The surface this antibody covers on the DUF3990 domain-containing protein from Vibrio is rich in acidic side chains. Glutamates and aspartates run along a short helix and the loop and strand that follow it, with aromatic residues among and around them.

The target sequence: MSKIFYHGSDDYLPPGTKLRNCVDYEGKWGAAGFYRGLEYHRPNKFTAHKDSVFLVKELEDLEYAGGGEEYTFLVVPKGDVTKHDMYWSTKVTELMDSGFCVESDVVKEAALKYWSGEASEAPAWEYMCKEAIVLRVFDWDVDSSLIKDARTVLEQKKILRREQTLCPS

The starting antibody Fv: VH: QVQLLQSGAELVRPGSSVKISCKASGYDSNYRSVHWVKQRPGQGLEWIGQIAPKRGFKHYNGNFRDKATLTADKSSSTAYMHLSSLTSEDSAVYFCARGLGHRRDFKYWGQGTLVTVSA VL: DIQMTQSPASLSVSVGETVTITCRASENINNKLIWYQQKQGKSPQLLVYAASKLADGVPSRFSGSGSGTQYSLKINSLQSEDFGSYYCQHSGIFRATFGAGTKLEIK

Folding the sequences together gives this model.
Amino acid sequence: MSKIFYHGSDDYLPPGTKLRNCVDYEGKWGAAGFYRGLEYHRPNKFTAHKDSVFLVKELEDLEYAGGGEEYTFLVVPKGDVTKHDMYWSTKVTELMDSGFCVESDVVKEAALKYWSGEASEAPAWEYMCKEAIVLRVFDWDVDSSLIKDARTVLEQKKILRREQTLCPS
Amino acid sequence: QVQLLQSGAELVRPGSSVKISCKASGYDSNYRSVHWVKQRPGQGLEWIGQIAPKRGFKHYNGNFRDKATLTADKSSSTAYMHLSSLTSEDSAVYFCARGLGHRRDFKYWGQGTLVTVSA
Amino acid sequence: DIQMTQSPASLSVSVGETVTITCRASENINNKLIWYQQKQGKSPQLLVYAASKLADGVPSRFSGSGSGTQYSLKINSLQSEDFGSYYCQHSGIFRATFGAGTKLEIK
């Protein structure tokens, strides 16, 4: 099972960087519907978005995940991760953009499905952890071709992937 | 290298509909939303909406929610915009656009599709 | 929805002059501000993203600045190929908004 994830950042992060949330999420996203709706209804046991690193397993999901936009990195989470279907965060945004207030039952229902990790019919998983280790930058030209080729070879030859290089989880 | 190729110009009558295509090529063609932008002659740019091709997530400018329907066929890397109940106000050039990686600036633009609604 | 107020609507200037175009957002957009250039009959072209970062191939005479709700595009030593229309844009996760545009014409 792969422990490698993708992470978006507005800053270049050298290999070995201990990634924690260093972005002022409240200042950056405090007015955004998804942030307000999700955080207002966050159960106490979950880490707040402002304290989280956001990861995805699928490249196409980066566009919707938390984090930055300029760079893509391969990372390994440190400790446990929680997973959340961004169908529900997208739903919260749509509801609030349509004029529903954060306290409304429809916003609350969607937000709690996000936090509980409930899957929609076609889930788009976002993963949250407190810390991750940066392995390297993802080069969209080179690495997407290599990943496609490697997955083909692995499927044909059943090659196990080993990627832990920094610390056991 | 992302390239966006749009379908050709359309001349249509009021009350009809049209479907515009935007075919993406390149290694990341399914990895981000396709955006649609309207530009009436001599006017500015107006965002219509976006569609994420793989997950099917769609978001619309409220002004276009009853006018435009966005779909995508990820197997052909093609996004579509259907415009319904056409009037002269819909005569415009329509662009598709997308970013590099997961950036939200529109680095890549289609060539535009002219739609002319004429009685 | 975020509104983008762009000014001026048009400018008539000479080659070699310096121009500044401004864009005001209705709320803090945290440097998620983009500038495009459009020549007549062509698709828009990306100039600046993240308020101040030049896109690849854009001449250094272009610069973007600003923060919060106030942003500017500056063109130093205007060249003949710089005439056309300019648009600011905010692009969020689920919504994009363009300014009304600035037409830059030869005096």
């Amino acid at each position: 099972m792969s422990k490698i994830f993708y992470h978006g950042s507005d800053d270049y992060l050298p290999p070995g960087t201990k990634l924690r949330n260093c972005v002022d999420y409240e200042g950056k996203w405090g007015a955004a519907g998804f942030y307000r709706g999700l955080e207002y209804h966050r159960p106490n046991k979950f880490t707040a978005h402002k304290d989280s690193v956001f990861l995805v397993k699928e490249l196409e999901d980066l566009e919707y995940a938390g984090g930055g936009e300029e760079y893509t990195f391969l990372v390994v989470p440190k400790g446990d991760v929680t997973k959340h279907d961004m169908y529900w965060s997208t739903k919260v945004t749509e509801l609030m953009d349509s004029g529903f207030c954060v306290e409304s039952d429809v916003v609350k229902e969607a937000a709690l499905k996000y936090w509980s990790g409930e899957a929609s019919e076609a889930p788009a998983w976002e993963y949250m952890c407190k810390e991750a280790i940066v392995l390297r930058v993802f080069d969209w030209d080179v690495d997407s071709s290599l990943i496609k080729d490697a997955r083909t070879v692995l499927e044909q030859k059943k090659i196990l992937r080993r990627e832990q290089t920094l610390c056991p989880s | 290298q992302v390239q966006l190729l749009q379908s050709g110009a359309e001349l249509v009558r009021p009350g009809s509909s049209v479907k515009i295509s935007c075919k993406a090529s390149g290694y990341d063609s399914n990895y981000r939303s396709v955006h649609w932008v309207k530009q009436r002659p001599g006017q500015g740019l107006e965002w219509i909406g976006q569609i994420a091709p793989k997950r099917g997530f769609k978001h619309y400018n409220g002004n276009f929610r009853d006018k435009a329907t966005l779909t995508a066929d990820k197997s052909s890397s093609t996004a579509y915009m259907h415009l319904s109940s056409l009037t002269s106000e819909d005569s415009a050039v329509y662009f598709c656009a997308r970013g590099l990686g997961h950036r939200r600036d529109f680095k890549y633009w289609g060539q535009g599709t002219l739609v002319t609604v004429s009685a | 929805d975020i509104q983008m107020t762009q000014s001026p609507a048009s400018l008539s200037v000479s080659v070699g002059e310096t121009v500044t175009i401004t864009c005001r957002a209705s709320e803090n957009i945290n440097n998620k501000l983009i500038w495009y250039q459009q020549k007549q009959g062509k698709s828009p072209q990306l100039l600046v993203y993240a308020a101040s970062k030049l896109a690849d191939g854009v001449p250094s005479r272009f610069s973007g600045s600003g923060s919060g709700t106030q942003y500017s595009l500056k063109i130093n030593s205007l060249q003949s190929e710089d005439f056309g229309s300019y648009y600011c844009q905010h692009s969020g996760i689920f919504r994009a908004t363009f300014g009304a545009g600035t037409k830059l014409e030869i005096k």

Binder residues carry H: for the heavy chain or L: for the light chain, and target residues have no prefix. Numbering is sequential along each chain. All structures and binding outcomes here are computational predictions, and none comes from an assay.

In the starting model, CDR-H1 and CDR-H2 meet the helix from L59 to Y64, CDR-H3 reaches across to E69 and E70, and the light chain contributes lysines and hydrophobic side chains. Each variant is compared with the parent sequence, meaning the best design so far.

If H:A52H is the only difference from the starting design, does binding stay the same? No, it is predicted to increase. The CDR-H2 alanine rests against Y64 alone. Histidine keeps that contact, packs against E60 and hydrogen bonds to the E60 backbone. A larger, polar ring probably fills the space beside the helix better, even though H:R55 loses its hydrogen bond to the P123 backbone and L:K32 its salt bridge with E69. The mutation is carried forward.

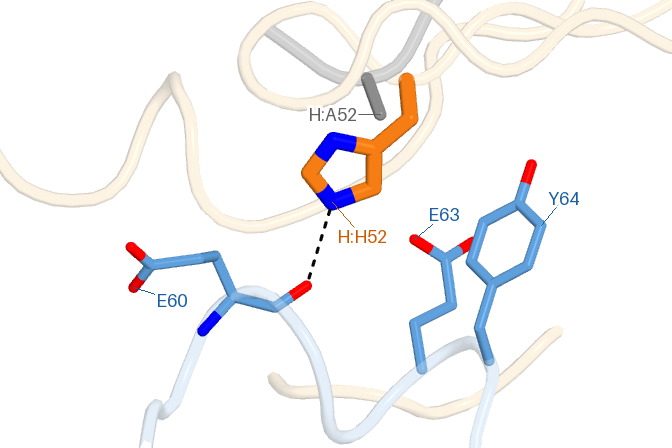
H:A52H beside E60, E63 and Y64, with the old side chain in gray, the new one in orange and target residues in blue. In every panel, a dashed line is a polar contact in that particular model; some don't hold up in repeat predictions, and the text doesn't count them.

Is the target bound less tightly after H:Y31W, H:S33N, H:K58W and H:H59M together? Yes, far less tightly in the prediction. In CDR-H1, H:W31 keeps E60 but loses L59 and W140, while H:N33 hydrogen bonds to E63 and Y64 but lacks the serine's backbone bond to E63. In CDR-H2, H:W58 and H:M59 both settle against E94, and the histidine's contacts with Y64 and T90 disappear. The lost contacts may outweigh the new ones, but no single mutation can be blamed, and none is kept.

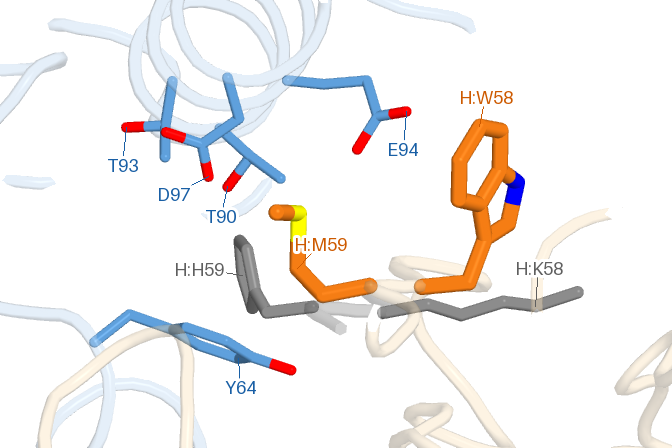
H:H59M and H:K58W with target residues Y64, T90, T93, E94 and D97.

Does H:Y27M help or hurt? Neither, as modelled. The CDR-H1 tyrosine hydrogen bonds to the side chain and backbone of D141 and leans on S144, whereas methionine simply packs against D141. Those polar contacts seem dispensable, or are offset by a new bond from the H:R104 backbone to E69. The tyrosine stays.

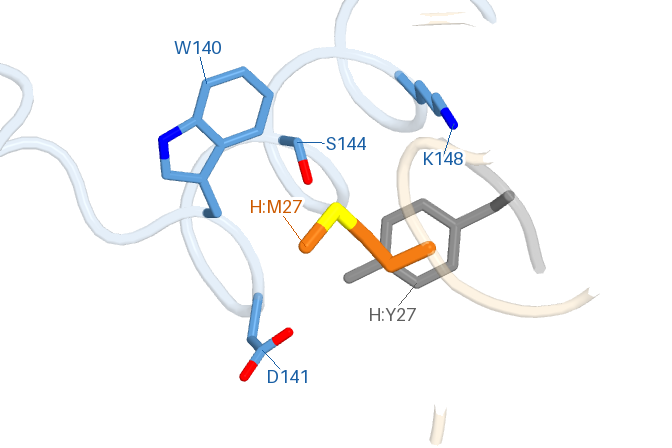
H:Y27M near W140, D141, S144 and K148.

What is the net effect of putting H:R32Q into the parent sequence? A gain in predicted binding. Both side chains only graze E63 from CDR-H1, so direct contacts don't explain it. Elsewhere, E69 gains a salt bridge with L:K32 and a hydrogen bond from the H:R104 backbone, but the acidic H:D105 comes close to it, and salt bridges from H:K54 to E60 and L:R95 to D97 are lost. The benefit may be indirect. H:R32Q joins the parent sequence.

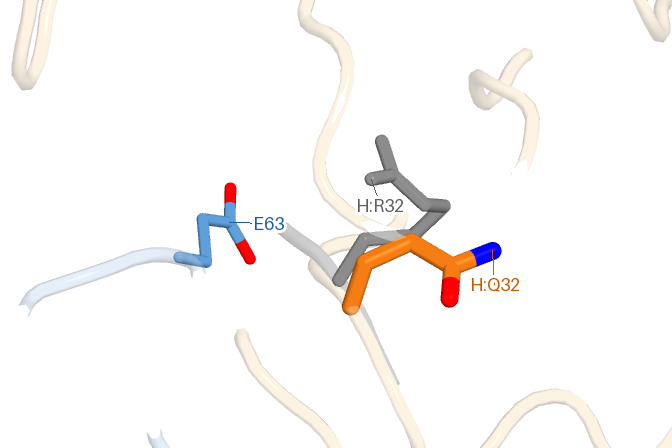
H:R32Q and target residue E63.

A quick check on H:H102N: gain, loss or wash? A predicted wash. At this CDR-H3 position, asparagine preserves the packing against L62 and E69 and the hydrogen bond to the G68 backbone, while giving up E63 and T72. A new backbone-to-backbone bond between H:R103 and E69 may compensate. The parent sequence is unchanged.

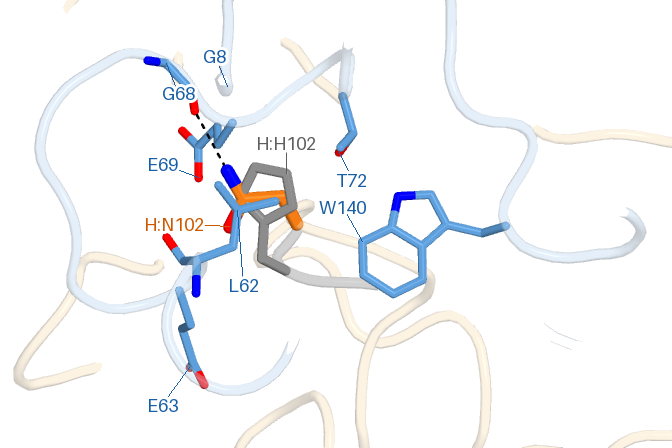
H:H102N among L62, E63, G68, E69 and T72.

With L:N30Y as the only change, does binding remain the same? Yes, it is expected to. The CDR-L1 asparagine merely brushes G27 and K28, and tyrosine lies against G27. Resting a ring on a glycine here apparently adds little, and the mutation is left behind.

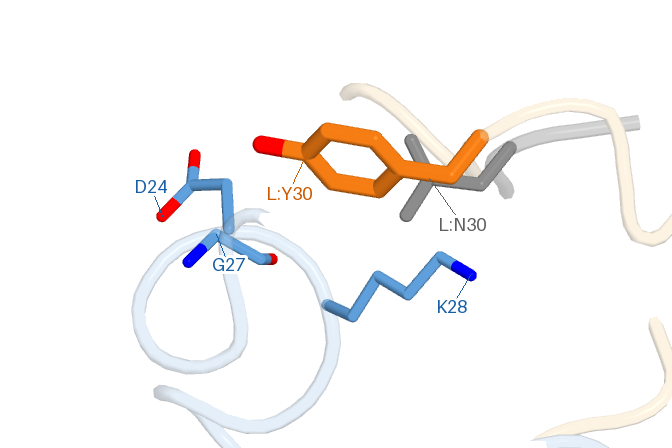
L:N30Y alongside D24, G27 and K28.

Does the antibody hold the target less tightly after H:D105P? No, about equally tightly in the model. Proline removes a CDR-H3 negative charge close to E69 and makes little contact itself, while H:R103 and L:Y49 gain polar contacts with E70. That all looks favorable, so the contacts don't account for the flat result. The aspartate remains.

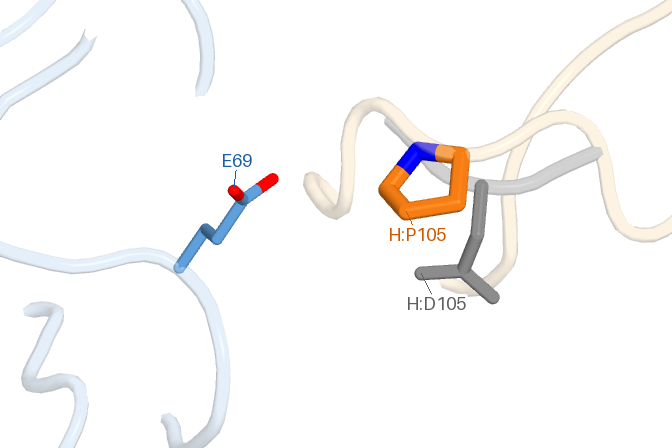
H:D105P next to E69.

Is H:S33G a help or a hindrance? It hurts predicted binding. The CDR-H1 serine holds E63 through both its backbone and its hydroxyl, and glycine retains only the backbone bond. Losing the hydroxyl, perhaps along with added loop flexibility, is the likely cost, and a restored salt bridge from H:K54 to E60 does not cover it. Serine stays.

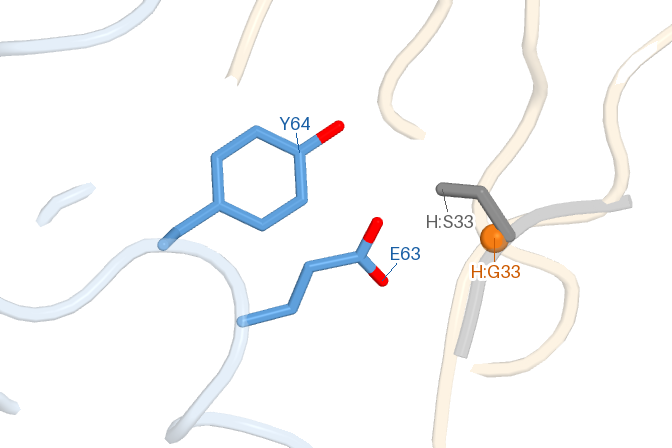
H:S33G with E63 and Y64.

What happens to binding overall when the parent sequence takes on H:R55E? A large predicted loss. The CDR-H2 arginine forms a salt bridge with D61 and lies against A124. The variant cannot be placed reliably on the target, so its contacts are unknown. Repulsion is a reasonable inference, since the mutation puts a negative charge where a positive one faces an acidic patch. The variant is dropped.

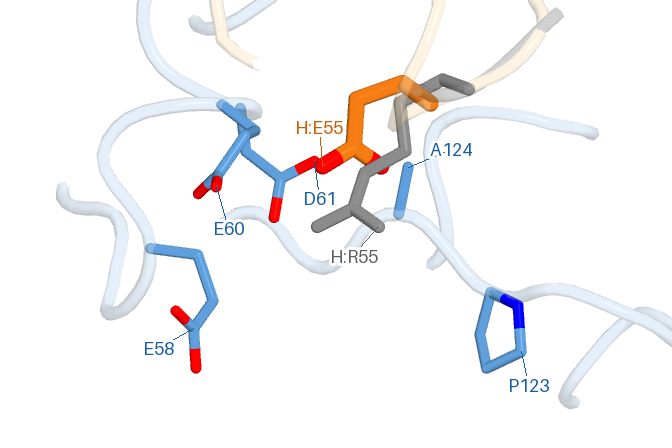
H:R55E laid onto the parent sequence's pose, near E58, E60, D61, P123 and A124.

Gain, loss or wash for H:Q50K? The computed result is a wash. This CDR-H2 glutamine hardly reaches E63 and Y64, whereas lysine forms a salt bridge with E63. Charged groups must shed water to pair up, which may cancel the benefit. The mutation is not kept.

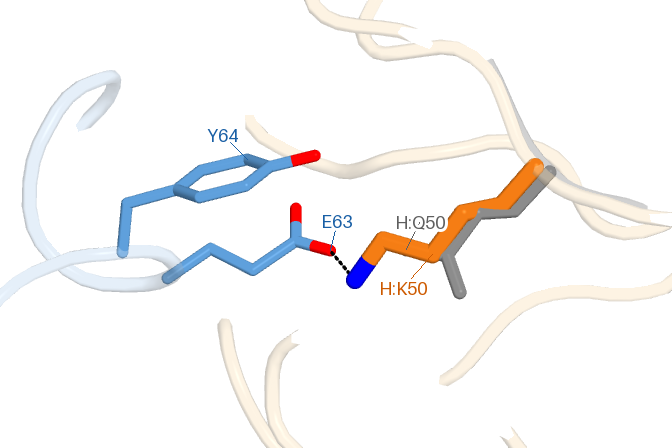
H:Q50K beside E63 and Y64.

If H:Y31L alone separates a variant from the parent sequence, is binding unchanged? Yes, it is predicted to be about the same. Leucine keeps the tyrosine's packing against E60 and W140 but lets go of L59, and H:K54 regains its salt bridge with E60. A smaller hydrophobic side chain seems adequate without being an advantage, so tyrosine stays.

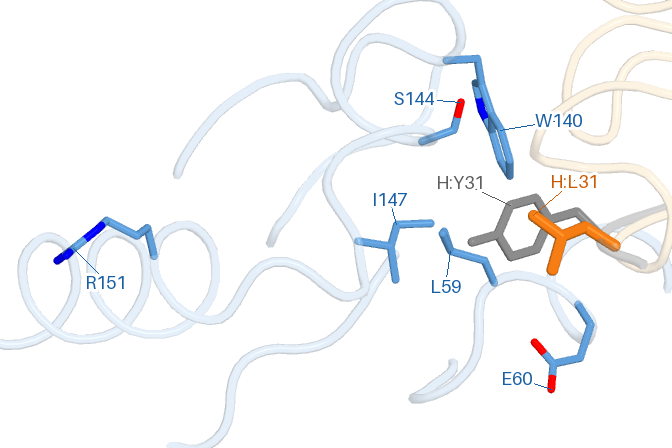
H:Y31L among L59, E60, W140, S144, I147 and R151.

Is the target held less tightly after H:Y27N, H:L100Y, H:H102N and L:F94Y? No, it is predicted to be held more tightly. H:N27 trades packing against W140 for a hydrogen bond to S145. In CDR-H3, H:Y100 keeps the leucine's W140 contact and adds packing and a hydrogen bond with D141, while H:N102 loses T72 but bonds to the backbone of E63 as well as G68. In CDR-L3, L:Y94 adds F34 to its contacts with Y64 and T93.

Tyrosine at H:100 plausibly suits a spot where an aromatic residue adjoins an acidic one. Still, only H:H102N has been tried alone, with no clear effect, so the credit belongs to the set. All four mutations are carried forward.

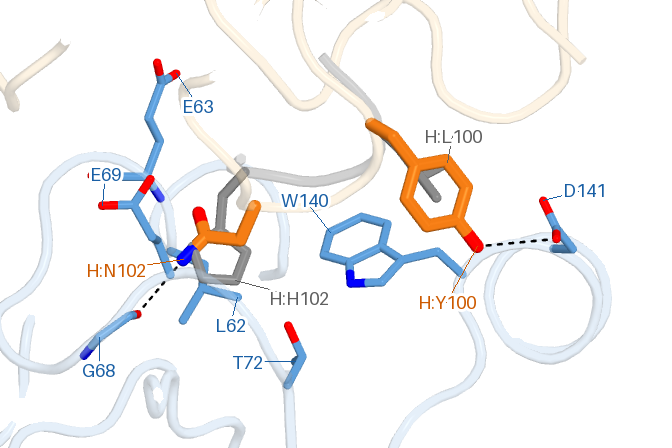
H:H102N and H:L100Y with L62, E63, G68, E69, T72, W140 and D141.

Does H:N102D help or hurt? Neither, according to the prediction. Aspartate retains L62 and the bond to the E63 backbone, but loses the G68 bond and the E69 packing. An added negative charge among these glutamates might seem costly, and the contacts don't reveal why it is tolerated. Asparagine stays.

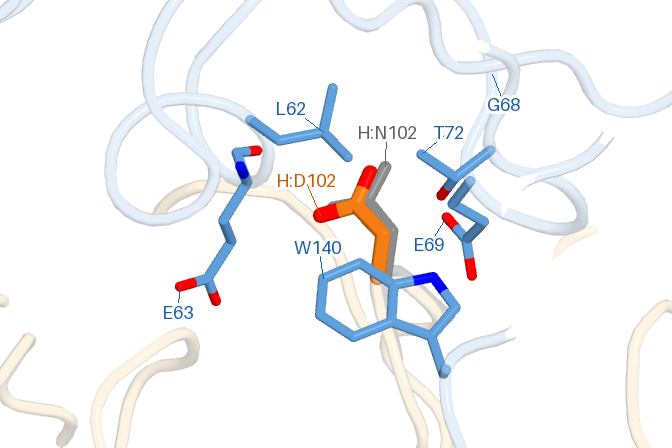
H:N102D surrounded by L62, E63, G68, E69, T72 and W140.

What is the net effect of combining H:Y31W, H:F57D, L:N28P and L:K53H? A large loss in modelled binding. H:F57 in CDR-H2 nestles against Y64, Y87, T90 and A124, and aspartate replaces all that with a hydrogen bond to Y64. Nearby, H:H59 loses its hold on Y64. L:H53 gives up the lysine's salt bridge with E70, and L:P28 loses a glancing contact with G27. H:W31 keeps the tyrosine's partners and adds R151.

Swapping a well-packed ring for an acid is a likely culprit, though no variant isolates it. H:Y31W also appears in the earlier unfavorable combination and cannot be cleared. The set is discarded.

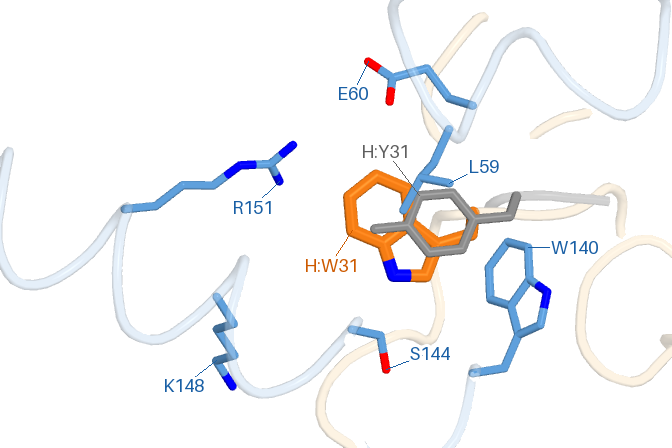
H:Y31W near L59, E60, W140, S144, K148 and R151.

A quick check on L:Y94M: gain, loss or wash? A wash in the model. Methionine keeps F34 and T93, leaves Y64 and picks up T90 and E94. This part of the surface seems to accept a flexible hydrophobic side chain as readily as a ring. The parent sequence keeps its tyrosine.

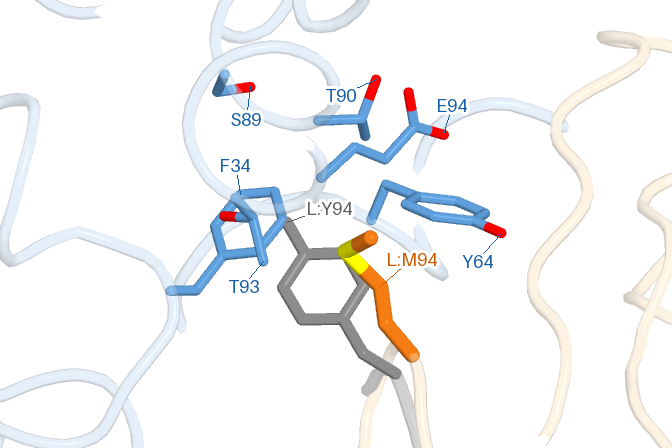
L:Y94M with F34, Y64, S89, T90, T93 and E94.

If H:S33F is the only change, does binding hold steady? No, it is predicted to fall sharply. Phenylalanine keeps the backbone bond to E63 and packs against E63 and Y64, but the hydroxyl's bond is gone, as is the salt bridge from L:K32 to E69. Glycine also lacks the hydroxyl and costs less, which suggests that bulk adds a penalty of its own. Serine is retained.

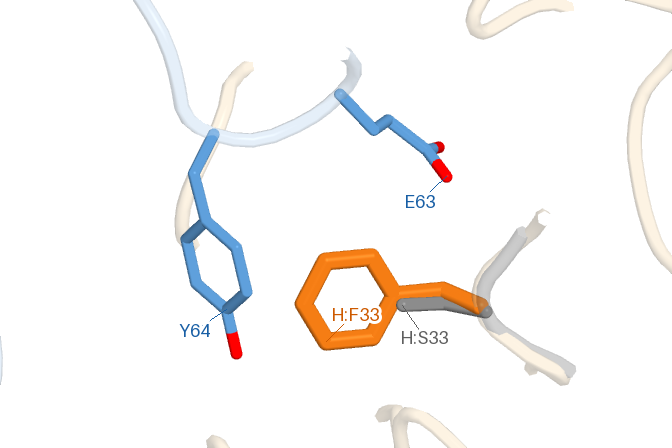
H:S33F next to E63 and Y64.

Is the target bound less tightly after L:K53Y? No, predicted binding is about equal. The CDR-L2 lysine packs against E70 and forms a salt bridge with it, while tyrosine only skims Y71. L:K32 picks up a salt bridge with E70, which may make up the difference. The mutation is not adopted.

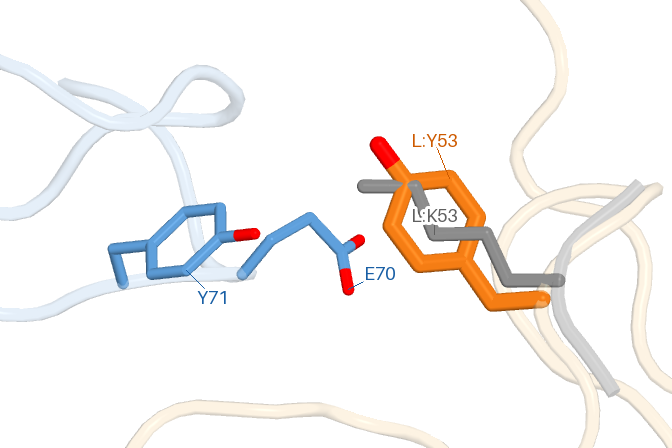
L:K53Y beside E70 and Y71.

The best design overall carries H:Y27N, H:R32Q, H:A52H, H:L100Y, H:H102N and L:F94Y. It is predicted to bind far better than the starting antibody, and its interface is modelled with confidence.

Its sequence: VH: QVQLLQSGAELVRPGSSVKISCKASGNDSNYQSVHWVKQRPGQGLEWIGQIHPKRGFKHYNGNFRDKATLTADKSSSTAYMHLSSLTSEDSAVYFCARGYGNRRDFKYWGQGTLVTVSA VL: DIQMTQSPASLSVSVGETVTITCRASENINNKLIWYQQKQGKSPQLLVYAASKLADGVPSRFSGSGSGTQYSLKINSLQSEDFGSYYCQHSGIYRATFGAGTKLEIK

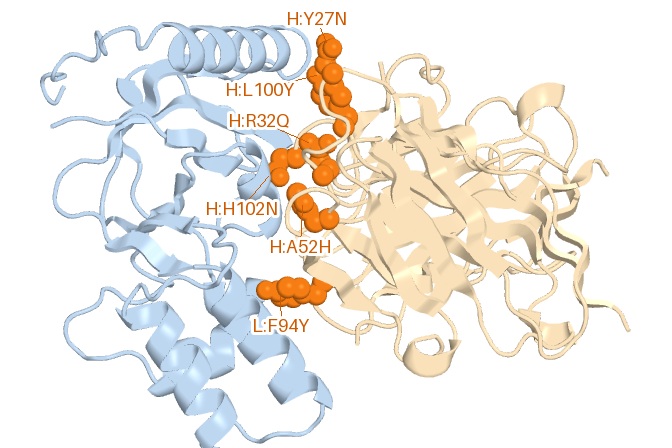
The whole final complex, with the target in pale blue, the binder in pale orange and side chains that differ from the start as orange spheres.

So what does this target want from a binder? The predictions favor a close fit to the helix from L59 to Y64. That means a small hydrogen-bonding serine at H:33 for E63, a histidine at H:52 to reach E60 and Y64, and a positive arginine at H:55 facing D61. An aromatic ring at H:57 and a histidine at H:59, both against Y64, also look worth keeping, although that evidence comes from combined mutations.

Glutamine is favored over arginine at H:32 for reasons the contacts leave unclear. Asparagines at H:27 and H:102 and tyrosines at H:100 and L:94 are favored as a group, supplying hydrogen bonds and packing against W140 and F34. H:R104 and L:K32 pair with E69 in the final model, but neither is tested by mutation. There is room for variation at H:27, H:50, H:102, H:105, L:30, L:53 and L:94, and H:31 accepts leucine.

The predictions argue against an acid at H:55, against glycine or a bulky ring at H:33 and, less certainly, against an acid at H:57 or tryptophan at H:31. Even on this acidic surface, adding a positive charge or removing a negative one is not enough to improve predicted binding: what seems to count is where the charge sits and how well the side chain fits.